The target is a DUF6455 domain-containing protein from Rhodobacterales, and the sequence used here may represent a single domain of it. The binding site combines an extended stretch near the N-terminus with two helical patches and their neighboring loops. The binder is a nanobody.

Target sequence: MTLATSAYTAPLGNPALHFELTRLAAANMGVCMSTAMASGALGVKDHADMITRCRSCPFAQACMEALAEGQVPAECGNRSLLYGLAG

Starting nanobody: EVQLVESGGGLVQAGGSLRLSCAASGFTFSDYDMYWYRQAPGKEREWVAAIESGGRTNYADSVKGRFTISRDNSKNTVYLQMNSLKPEDTAVYYCNVRIVSSDGYYTAYWGQGTQVTVSS

Here is the predicted structure of the unmutated complex.
Amino acid sequence: MTLATSAYTAPLGNPALHFELTRLAAANMGVCMSTAMASGALGVKDHADMITRCRSCPFAQACMEALAEGQVPAECGNRSLLYGLAG
Amino acid sequence: EVQLVESGGGLVQAGGSLRLSCAASGFTFSDYDMYWYRQAPGKEREWVAAIESGGRTNYADSVKGRFTISRDNSKNTVYLQMNSLKPEDTAVYYCNVRIVSSDGYYTAYWGQGTQVTVSS
Repeated sequence: MTLATSAYTAPLGNPALHFELTRLAAANMGVCMSTAMASGALGVKDHADMITRCRSCPFAQACMEALAEGQVPAECGNRSLLYGLAG
Repeated sequence: EVQLVESGGGLVQAGGSLRLSCAASGFTFSDYDMYWYRQAPGKEREWVAAIESGGRTNYADSVKGRFTISRDNSKNTVYLQMNSLKPEDTAVYYCNVRIVSSDGYYTAYWGQGTQVTVSS
């Protein structure tokens, strides 16, 4: 039997790092996540999903580099959600 | 078991169109973001497009405006509509999902890929 699907398993990224990366991505797009949550614009589930998406992202190193330059990478899984919050 | 099966690749002239499909099984498809990547000979695999479980989409700059990712949760299938194809789009295209387990791990799954060749 020829395997059609390949798989790679890894631990989720460090929670503290990915909370900060998510916050920096939001800040680079003009979004304060605590304000968005307080106002109800960002729900608890969407916030949790953002963190998990970031912790499972294979591009964390490239993301850190881009965020240091004030850019959110196009491949960031949270980019569309953040655009919606930024208005 | 998780399976991802891409189809729809082929040979097309520059300016043409192709529609890729990725049939998924072995997980709750509607709960997960789905991704398309591509790899040209001698190059690193690069991200092309993403669609969230809720339908939000995002694209690499090199394909934005030409490619459209979509999903049909009733068919467990993600699509990539590729228009205005260029020779630079020649690559093997891969479907990808990352599935998180409750034990603090994730597994990235990749299909076998489908070849897209764009002739000038």

Residues are numbered sequentially along each chain, not by an antibody scheme. All structures and binding effects described here are computed, not measured.

At the start, the nanobody's CDR3 and adjoining framework run alongside target residues Ala4 to Leu12, pairing backbone to backbone. Binder Asp33 and Glu52 form salt bridges with target Arg53, while CDR2 also reaches target Ser80 and Leu81. Each variant is built on the best design so far and compared with it.

## Valine at 106

The first variant has valine in place of Tyr106, a CDR3 residue that hydrogen-bonds through its backbone to target Ala10 and packs against Ala10, Pro11, Leu12 and Ser56. Predicted binding is essentially unchanged, so the starting design stays. Valine keeps the backbone bond and the packing on target Leu12 and Ser56, suggesting that a smaller hydrophobic group can suffice.

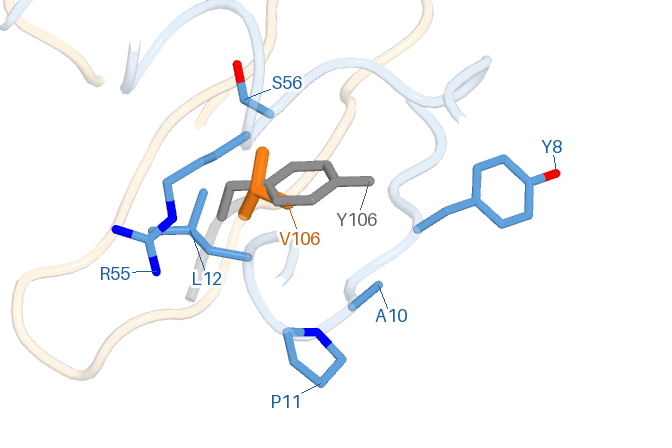
Valine in place of Tyr106 near target Ala10, Pro11, Leu12 and Ser56, with the old side chain gray, the new one orange and target residues blue. Each close-up shows one of several predicted models, with close polar atoms joined by dashes; the discussion ignores those that don't recur across predictions.

## Methionine at 108

Methionine goes in place of Ala108, whose backbone pairs CDR3 with target Tyr8. The variant performs about the same in silico and is not kept. Methionine adds packing on target Tyr8 and Pro58, but binder Gln112 loses its backbone bond to target Ala4. Extra contact need not bring a net gain.

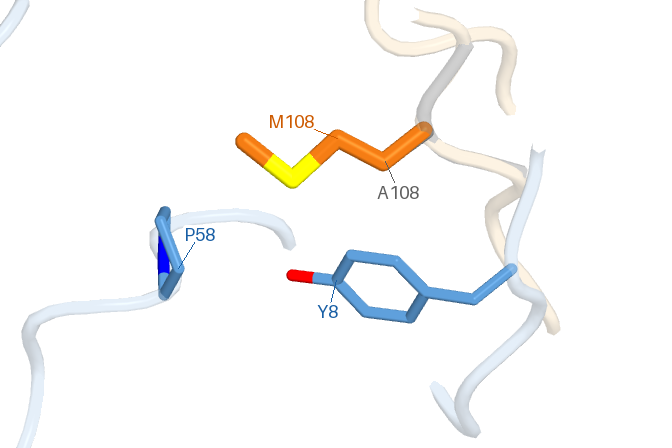
Methionine in place of Ala108, beside target Tyr8 and Pro58.

## Positions 56, 58 and 105

This variant has glycine in place of Arg56, arginine in place of Asn58 and lysine in place of Tyr105. The original CDR2 arginine packs on target Leu81, the asparagine hydrogen-bonds to the backbone of target Cys76, and the tyrosine covers target Thr9 to Pro11. Predicted binding is sharply reduced, and the variant is dropped. No reliable binding mode emerges, perhaps because CDR2 and CDR3 are disturbed together.

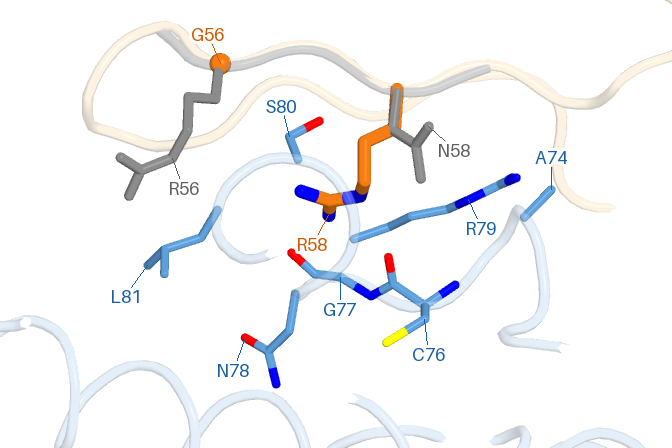
Glycine in place of Arg56 and arginine in place of Asn58, laid onto the earlier pose near target Cys76, Ser80 and Leu81.

## Positions 98, 100 and 109

CDR3 receives tryptophan in place of Arg98, histidine in place of Val100 and leucine in place of Tyr109. Arg98 hydrogen-bonds to the backbone of target Ser56 and packs on Ser56 and Pro58. Val100 touches target Leu12, and Tyr109 lies against target Thr5 and Ala7. The result is a large predicted loss, and the set is discarded. The nanobody cannot be placed with confidence; crowding by the new rings is one possible cause.

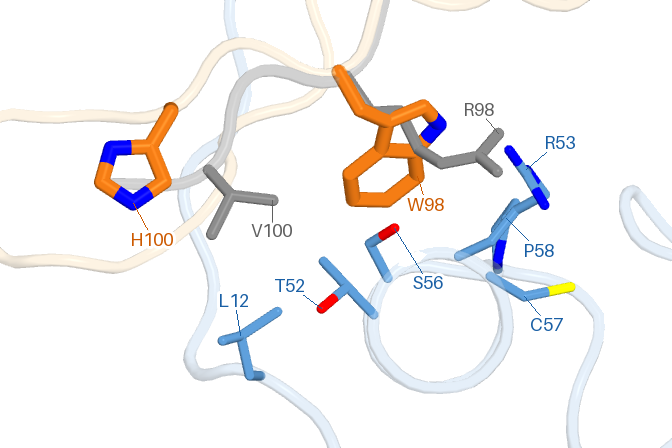
Tryptophan in place of Arg98 and histidine in place of Val100, overlaid on the earlier pose near target Leu12, Ser56 and Pro58.

## Positions 52, 106 and 108

Next come serine in place of Glu52, glycine in place of Tyr106 and aspartate in place of Ala108. The original residues meet target Arg53, the patch around Leu12, and the Tyr8 backbone, respectively. Together the mutations are predicted to impair binding severely, and none is kept. The pose is uncertain. Glycine may loosen the paired strand, while aspartate brings charge to largely nonpolar surroundings.

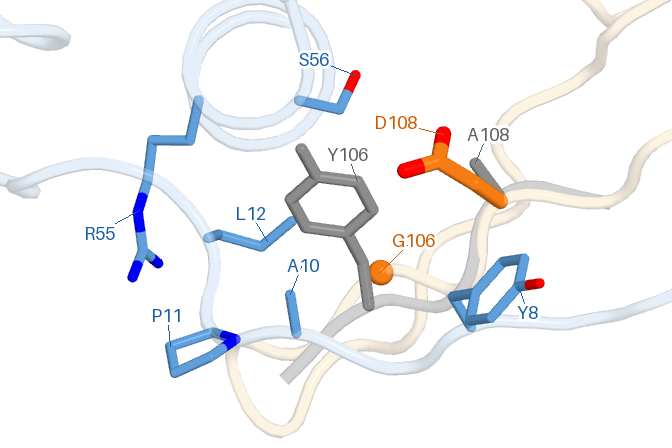
Glycine in place of Tyr106 and aspartate in place of Ala108, with target Tyr8, Ala10, Pro11 and Leu12.

## Positions 104, 105 and 109

This variant carries valine in place of Gly104, histidine in place of Tyr105 and phenylalanine in place of Tyr109. Gly104 pairs with the backbone of target Leu12, while the tyrosines cover target Thr9 to Pro11, and Thr5 and Ala7. Predicted binding holds level, and the starting design stays. Valine and phenylalanine preserve the old contacts, but histidine packs only on target Thr9. Binder Asp103 gains a backbone hydrogen bond to target Arg55 as binder Gln112 loses its own, so the changes may offset each other.

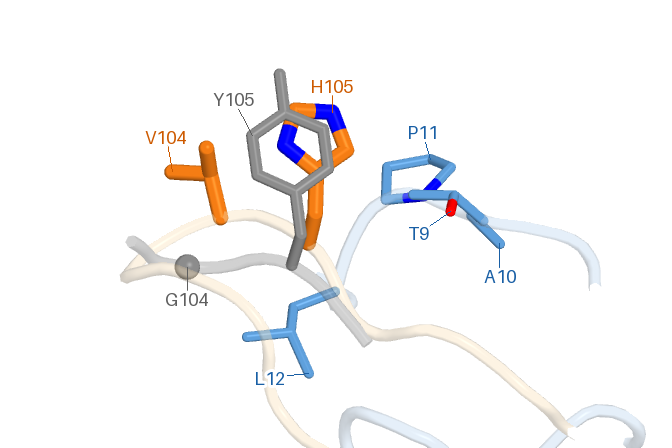
Valine in place of Gly104 and histidine in place of Tyr105, along target Thr9 to Leu12.

## Methionine at 104

Here methionine stands in place of Gly104, the backbone partner of target Leu12. There is no clear predicted gain or loss, and the mutation is left behind. The backbone bond survives and the side chain adds no contact, while binder Tyr105 and Gln112 shed some of theirs. Position 104 seems to work mainly through its backbone.

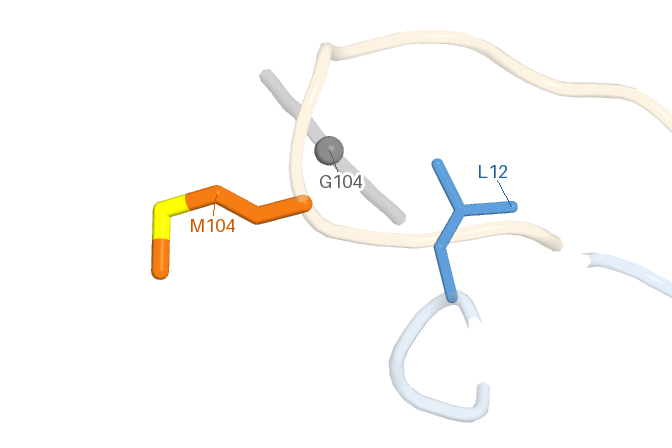
Methionine in place of Gly104, next to target Leu12.

## Positions 33, 98 and 106

The mutations are asparagine in place of Asp33, aspartate in place of Arg98 and glycine in place of Tyr106. These positions supply CDR1's salt bridge to target Arg53 and CDR3's contacts around target Ser56 and Leu12. The variant underperforms in silico and is set aside. The nanobody docks differently: Asn33 hydrogen-bonds to target Asp49 and Thr52, Asp98 forms a salt bridge with target Arg55 and packs on Phe19, and Gly106 only grazes that phenylalanine. These contacts apparently cannot replace the original arrangement.

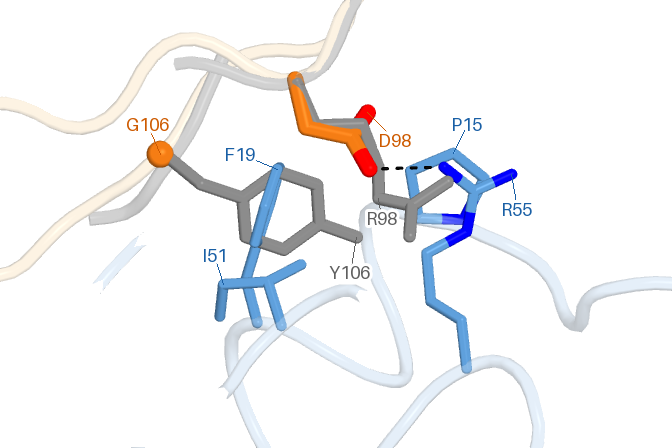
Aspartate in place of Arg98 and glycine in place of Tyr106 near target Phe19 and Arg55, with the old binder laid onto the new pose.

## Positions 98, 105 and 106

Serine goes in place of Arg98, with phenylalanine in place of both Tyr105 and Tyr106. The arginine contacts target Ser56 and Pro58, and the tyrosines span target Thr9 to Leu12. Predicted binding falls steeply, so the variant is dropped. No dependable pose is found. Since phenylalanine preserves the rings, the missing arginine is the likelier cause, though it is not tested alone.

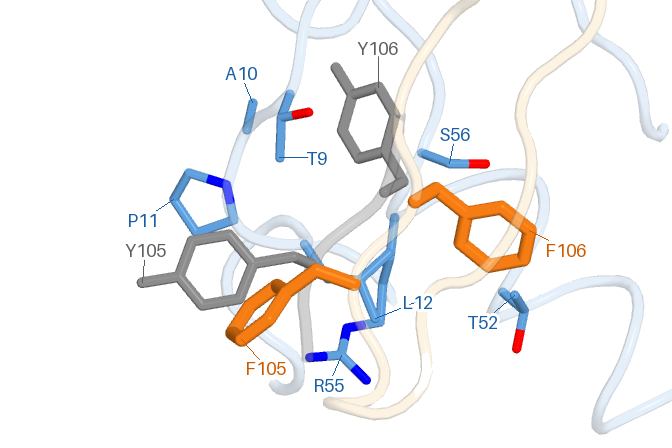
Phenylalanine in place of Tyr105 and Tyr106, superimposed on the earlier pose along target Thr9 to Leu12.

## Positions 56, 98 and 109

This variant puts glutamine in place of Arg56, aspartate in place of Arg98 and histidine in place of Tyr109. The old side chains rest on target Leu81, on Ser56 and Pro58, and on Thr5 and Ala7, respectively. It underperforms badly in silico and goes no further. The model settles on no convincing complex. One plausible factor is that aspartate cannot donate a hydrogen bond to the target backbone as arginine can.

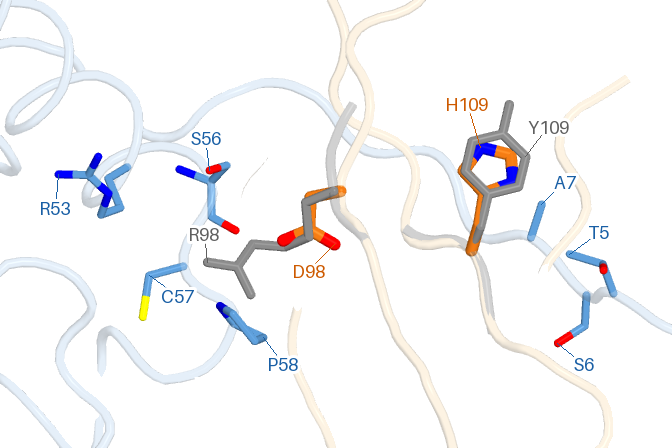
Aspartate in place of Arg98 and histidine in place of Tyr109, laid onto the earlier pose near target Thr5, Ala7, Ser56 and Pro58.

## Positions 98, 106 and 108

CDR3 now takes asparagine in place of Arg98, leucine in place of Tyr106 and glutamine in place of Ala108. The first two original residues share target Ser56, and the alanine pairs with target Tyr8. Predicted binding is reduced, and the starting design remains. The pose is too uncertain to explain the loss, although Arg98 is once again among the residues removed.

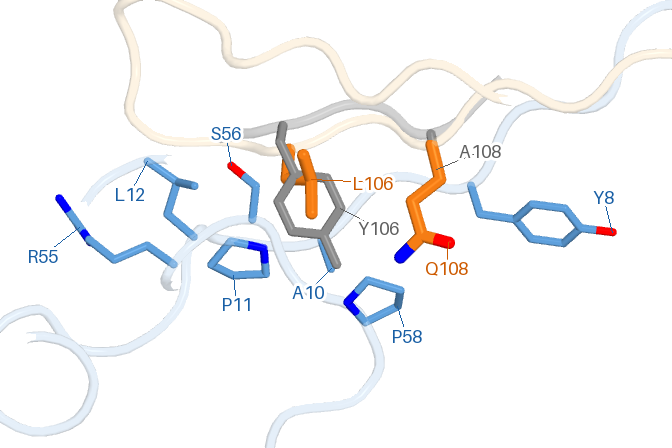
Leucine in place of Tyr106 and glutamine in place of Ala108, near target Tyr8, Leu12, Ser56 and Pro58.

## Leucine at 52

Leucine goes in place of Glu52, the CDR2 residue that both packs on target Arg53 and forms a salt bridge with it. Predicted binding is improved, making this the best design so far. Leucine keeps the packing without the salt bridge. Elsewhere, binder Arg98 gains a hydrogen bond to target Ser56, and binder Gln112 loses its backbone bond. Leucine probably suits the arginine's hydrocarbon stem and is cheaper to remove from water than glutamate, while binder Asp33 still supplies a countercharge.

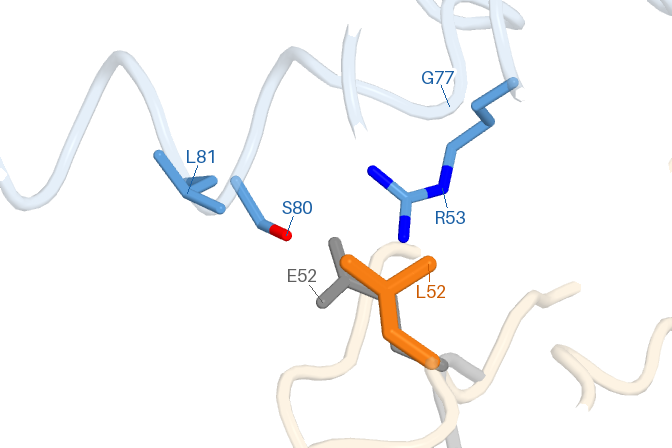
Leucine in place of Glu52, with target Arg53, Gly77, Ser80 and Leu81.

## Methionine at 108 with Leu52

On the Leu52 design, methionine is again tried in place of Ala108, the backbone partner of target Tyr8. Predicted binding is about the same, so alanine stays. Methionine reaches target Pro58 and binder Arg56 bonds to the target Ser80 backbone, but binder Arg98 loses its new hydrogen bond. The exchange appears roughly even.

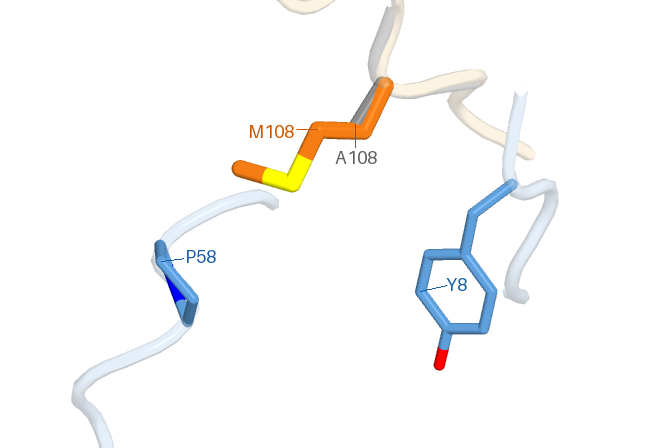
Methionine in place of Ala108 in the Leu52 design, beside target Tyr8 and Pro58.

## Leucine at 58

This variant has leucine in place of Asn58, which now hydrogen-bonds to the backbone of target Ala74 and packs on Ser80. The mutation is predicted to impair binding and is not kept. Leucine packs on target Gly77 and Ser80 but cannot make the hydrogen bond, and binder Arg98 loses some contact with target Ser56. The exposed backbone of this target loop seems to prefer a polar partner.

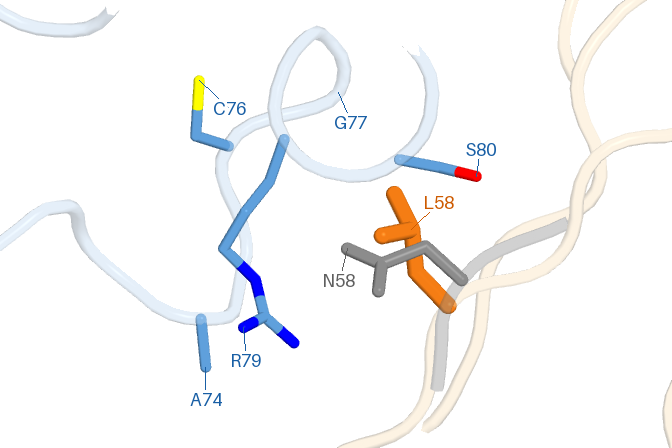
Leucine in place of Asn58, near target Ala74, Gly77 and Ser80.

## Glycine at 52

Glycine goes in place of Leu52, which packs on target Arg53. This brings a predicted loss, so leucine stays. Glycine makes no lasting target contact, and binder Arg98 gives up a hydrogen bond to target Ser56. Leucine's benefit therefore seems to involve filling space as well as removing a charge.

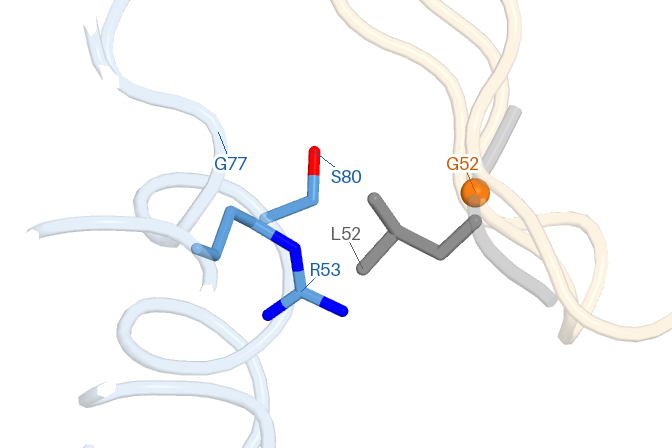
Glycine in place of Leu52, with target Arg53, Gly77 and Ser80.

## Positions 33, 35 and 109

The mutations are isoleucine in place of Asp33, phenylalanine in place of Tyr35 and asparagine in place of Tyr109. In CDR1, Asp33 forms a salt bridge with target Arg53, which Tyr35 only brushes; Tyr109 packs on target Thr5 and Ala7. Predicted binding is greatly reduced, and the Leu52 design stands. No trustworthy pose results. Target Arg53 may suffer from losing its remaining acidic partner, but the other mutations could also contribute.

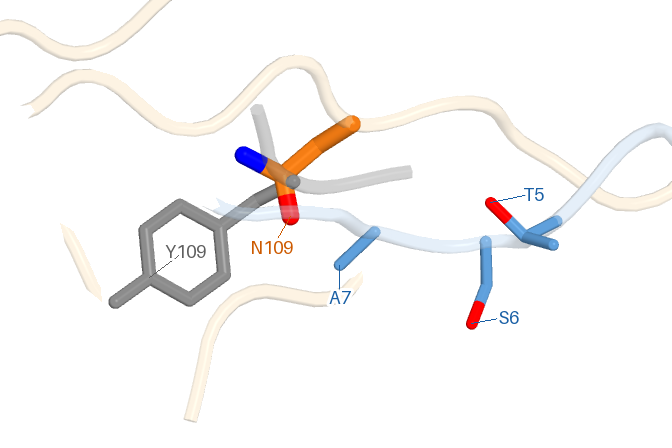
Asparagine in place of Tyr109, alongside target Thr5, Ser6 and Ala7.

## Positions 100, 106 and 108

This variant combines proline in place of Val100, phenylalanine in place of Tyr106 and methionine in place of Ala108. Val100 packs on target Leu12 and Thr52, Tyr106 on target Ala10 to Leu12 and Ser56, and Ala108 pairs with target Tyr8. It outperforms the Leu52 design in silico, and all three mutations are carried forward. Proline and phenylalanine retain the old contacts, while methionine adds packing on target Tyr8 and Pro58. Proline may stiffen CDR3 around a more hydrophobic surface, but no single mutation can take the credit, and methionine alone was neutral.

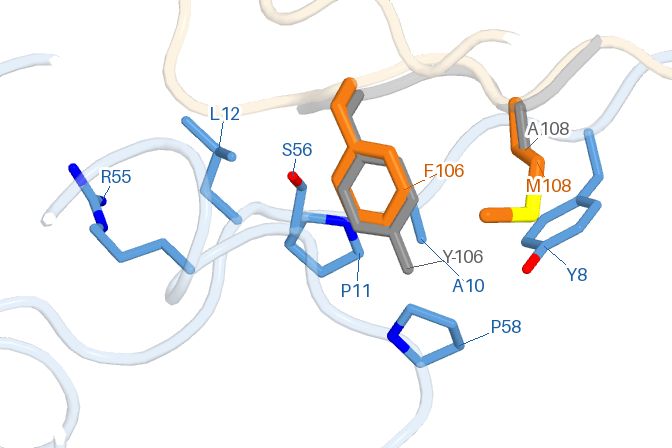
Phenylalanine in place of Tyr106 and methionine in place of Ala108, with target Tyr8, Ala10, Leu12, Ser56 and Pro58.

## Isoleucine at 105

Isoleucine goes in place of Tyr105, which covers target Thr9, Ala10 and Pro11. Predicted binding is reduced, so tyrosine stays. Isoleucine touches target Thr9 and Pro11 but not Ala10. That alone does not explain the loss, since histidine made less contact in an earlier, neutral combination. A flat ring may suit this surface better than a branched chain.

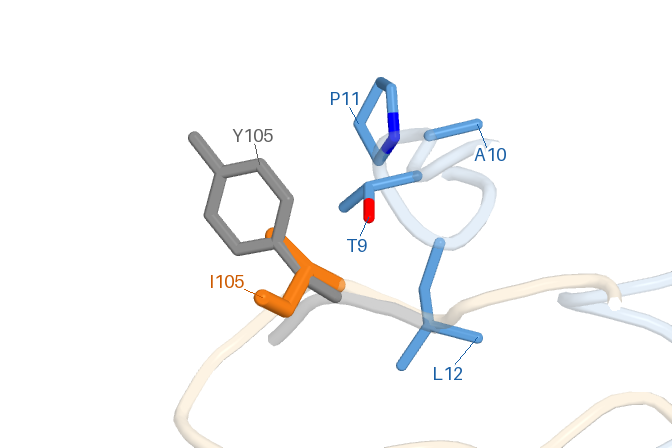
Isoleucine in place of Tyr105, along target Thr9 to Leu12.

## What the target wants

The best design overall carries Leu52, Pro100, Phe106 and Met108. It shows a large predicted gain over the start, with a moderately confident modelled interface.

Final nanobody: EVQLVESGGGLVQAGGSLRLSCAASGFTFSDYDMYWYRQAPGKEREWVAAILSGGRTNYADSVKGRFTISRDNSKNTVYLQMNSLKPEDTAVYYCNVRIPSSDGYFTMYWGQGTQVTVSS

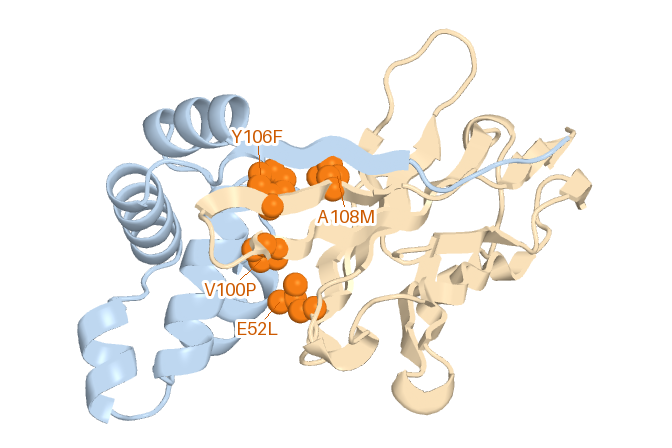
The final complex, with the target pale blue, the binder pale orange and side chains that differ from the start as orange spheres.

The predictions favor a binder that pairs its backbone, at positions 104, 106, 108 and 110, with target Leu12, Ala10, Tyr8 and Ser6. Along this strand they favor rings at binder positions 105 and 109 and the nonpolar combination of Pro100, Phe106 and Met108, while position 104 tolerates several side chains. Binder framework residues Tyr37 and Trp47 add aromatic packing on target Phe59, though neither was varied.

Against target Arg53, the favored arrangement is hydrophobic bulk at binder position 52 with Asp33 retained as the charged partner. Binder Arg98 appears worth keeping for its hydrogen bonds around target Ser56: every variant without it fares worse, although each carries other mutations too. Binder position 58 seems to need a hydrogen-bonding side chain for the target loop around Ala74.

The predictions argue against glycine at binder position 52, leucine at 58 and isoleucine at 105, and against combinations that strip packing and polar contacts from several parts of the interface at once.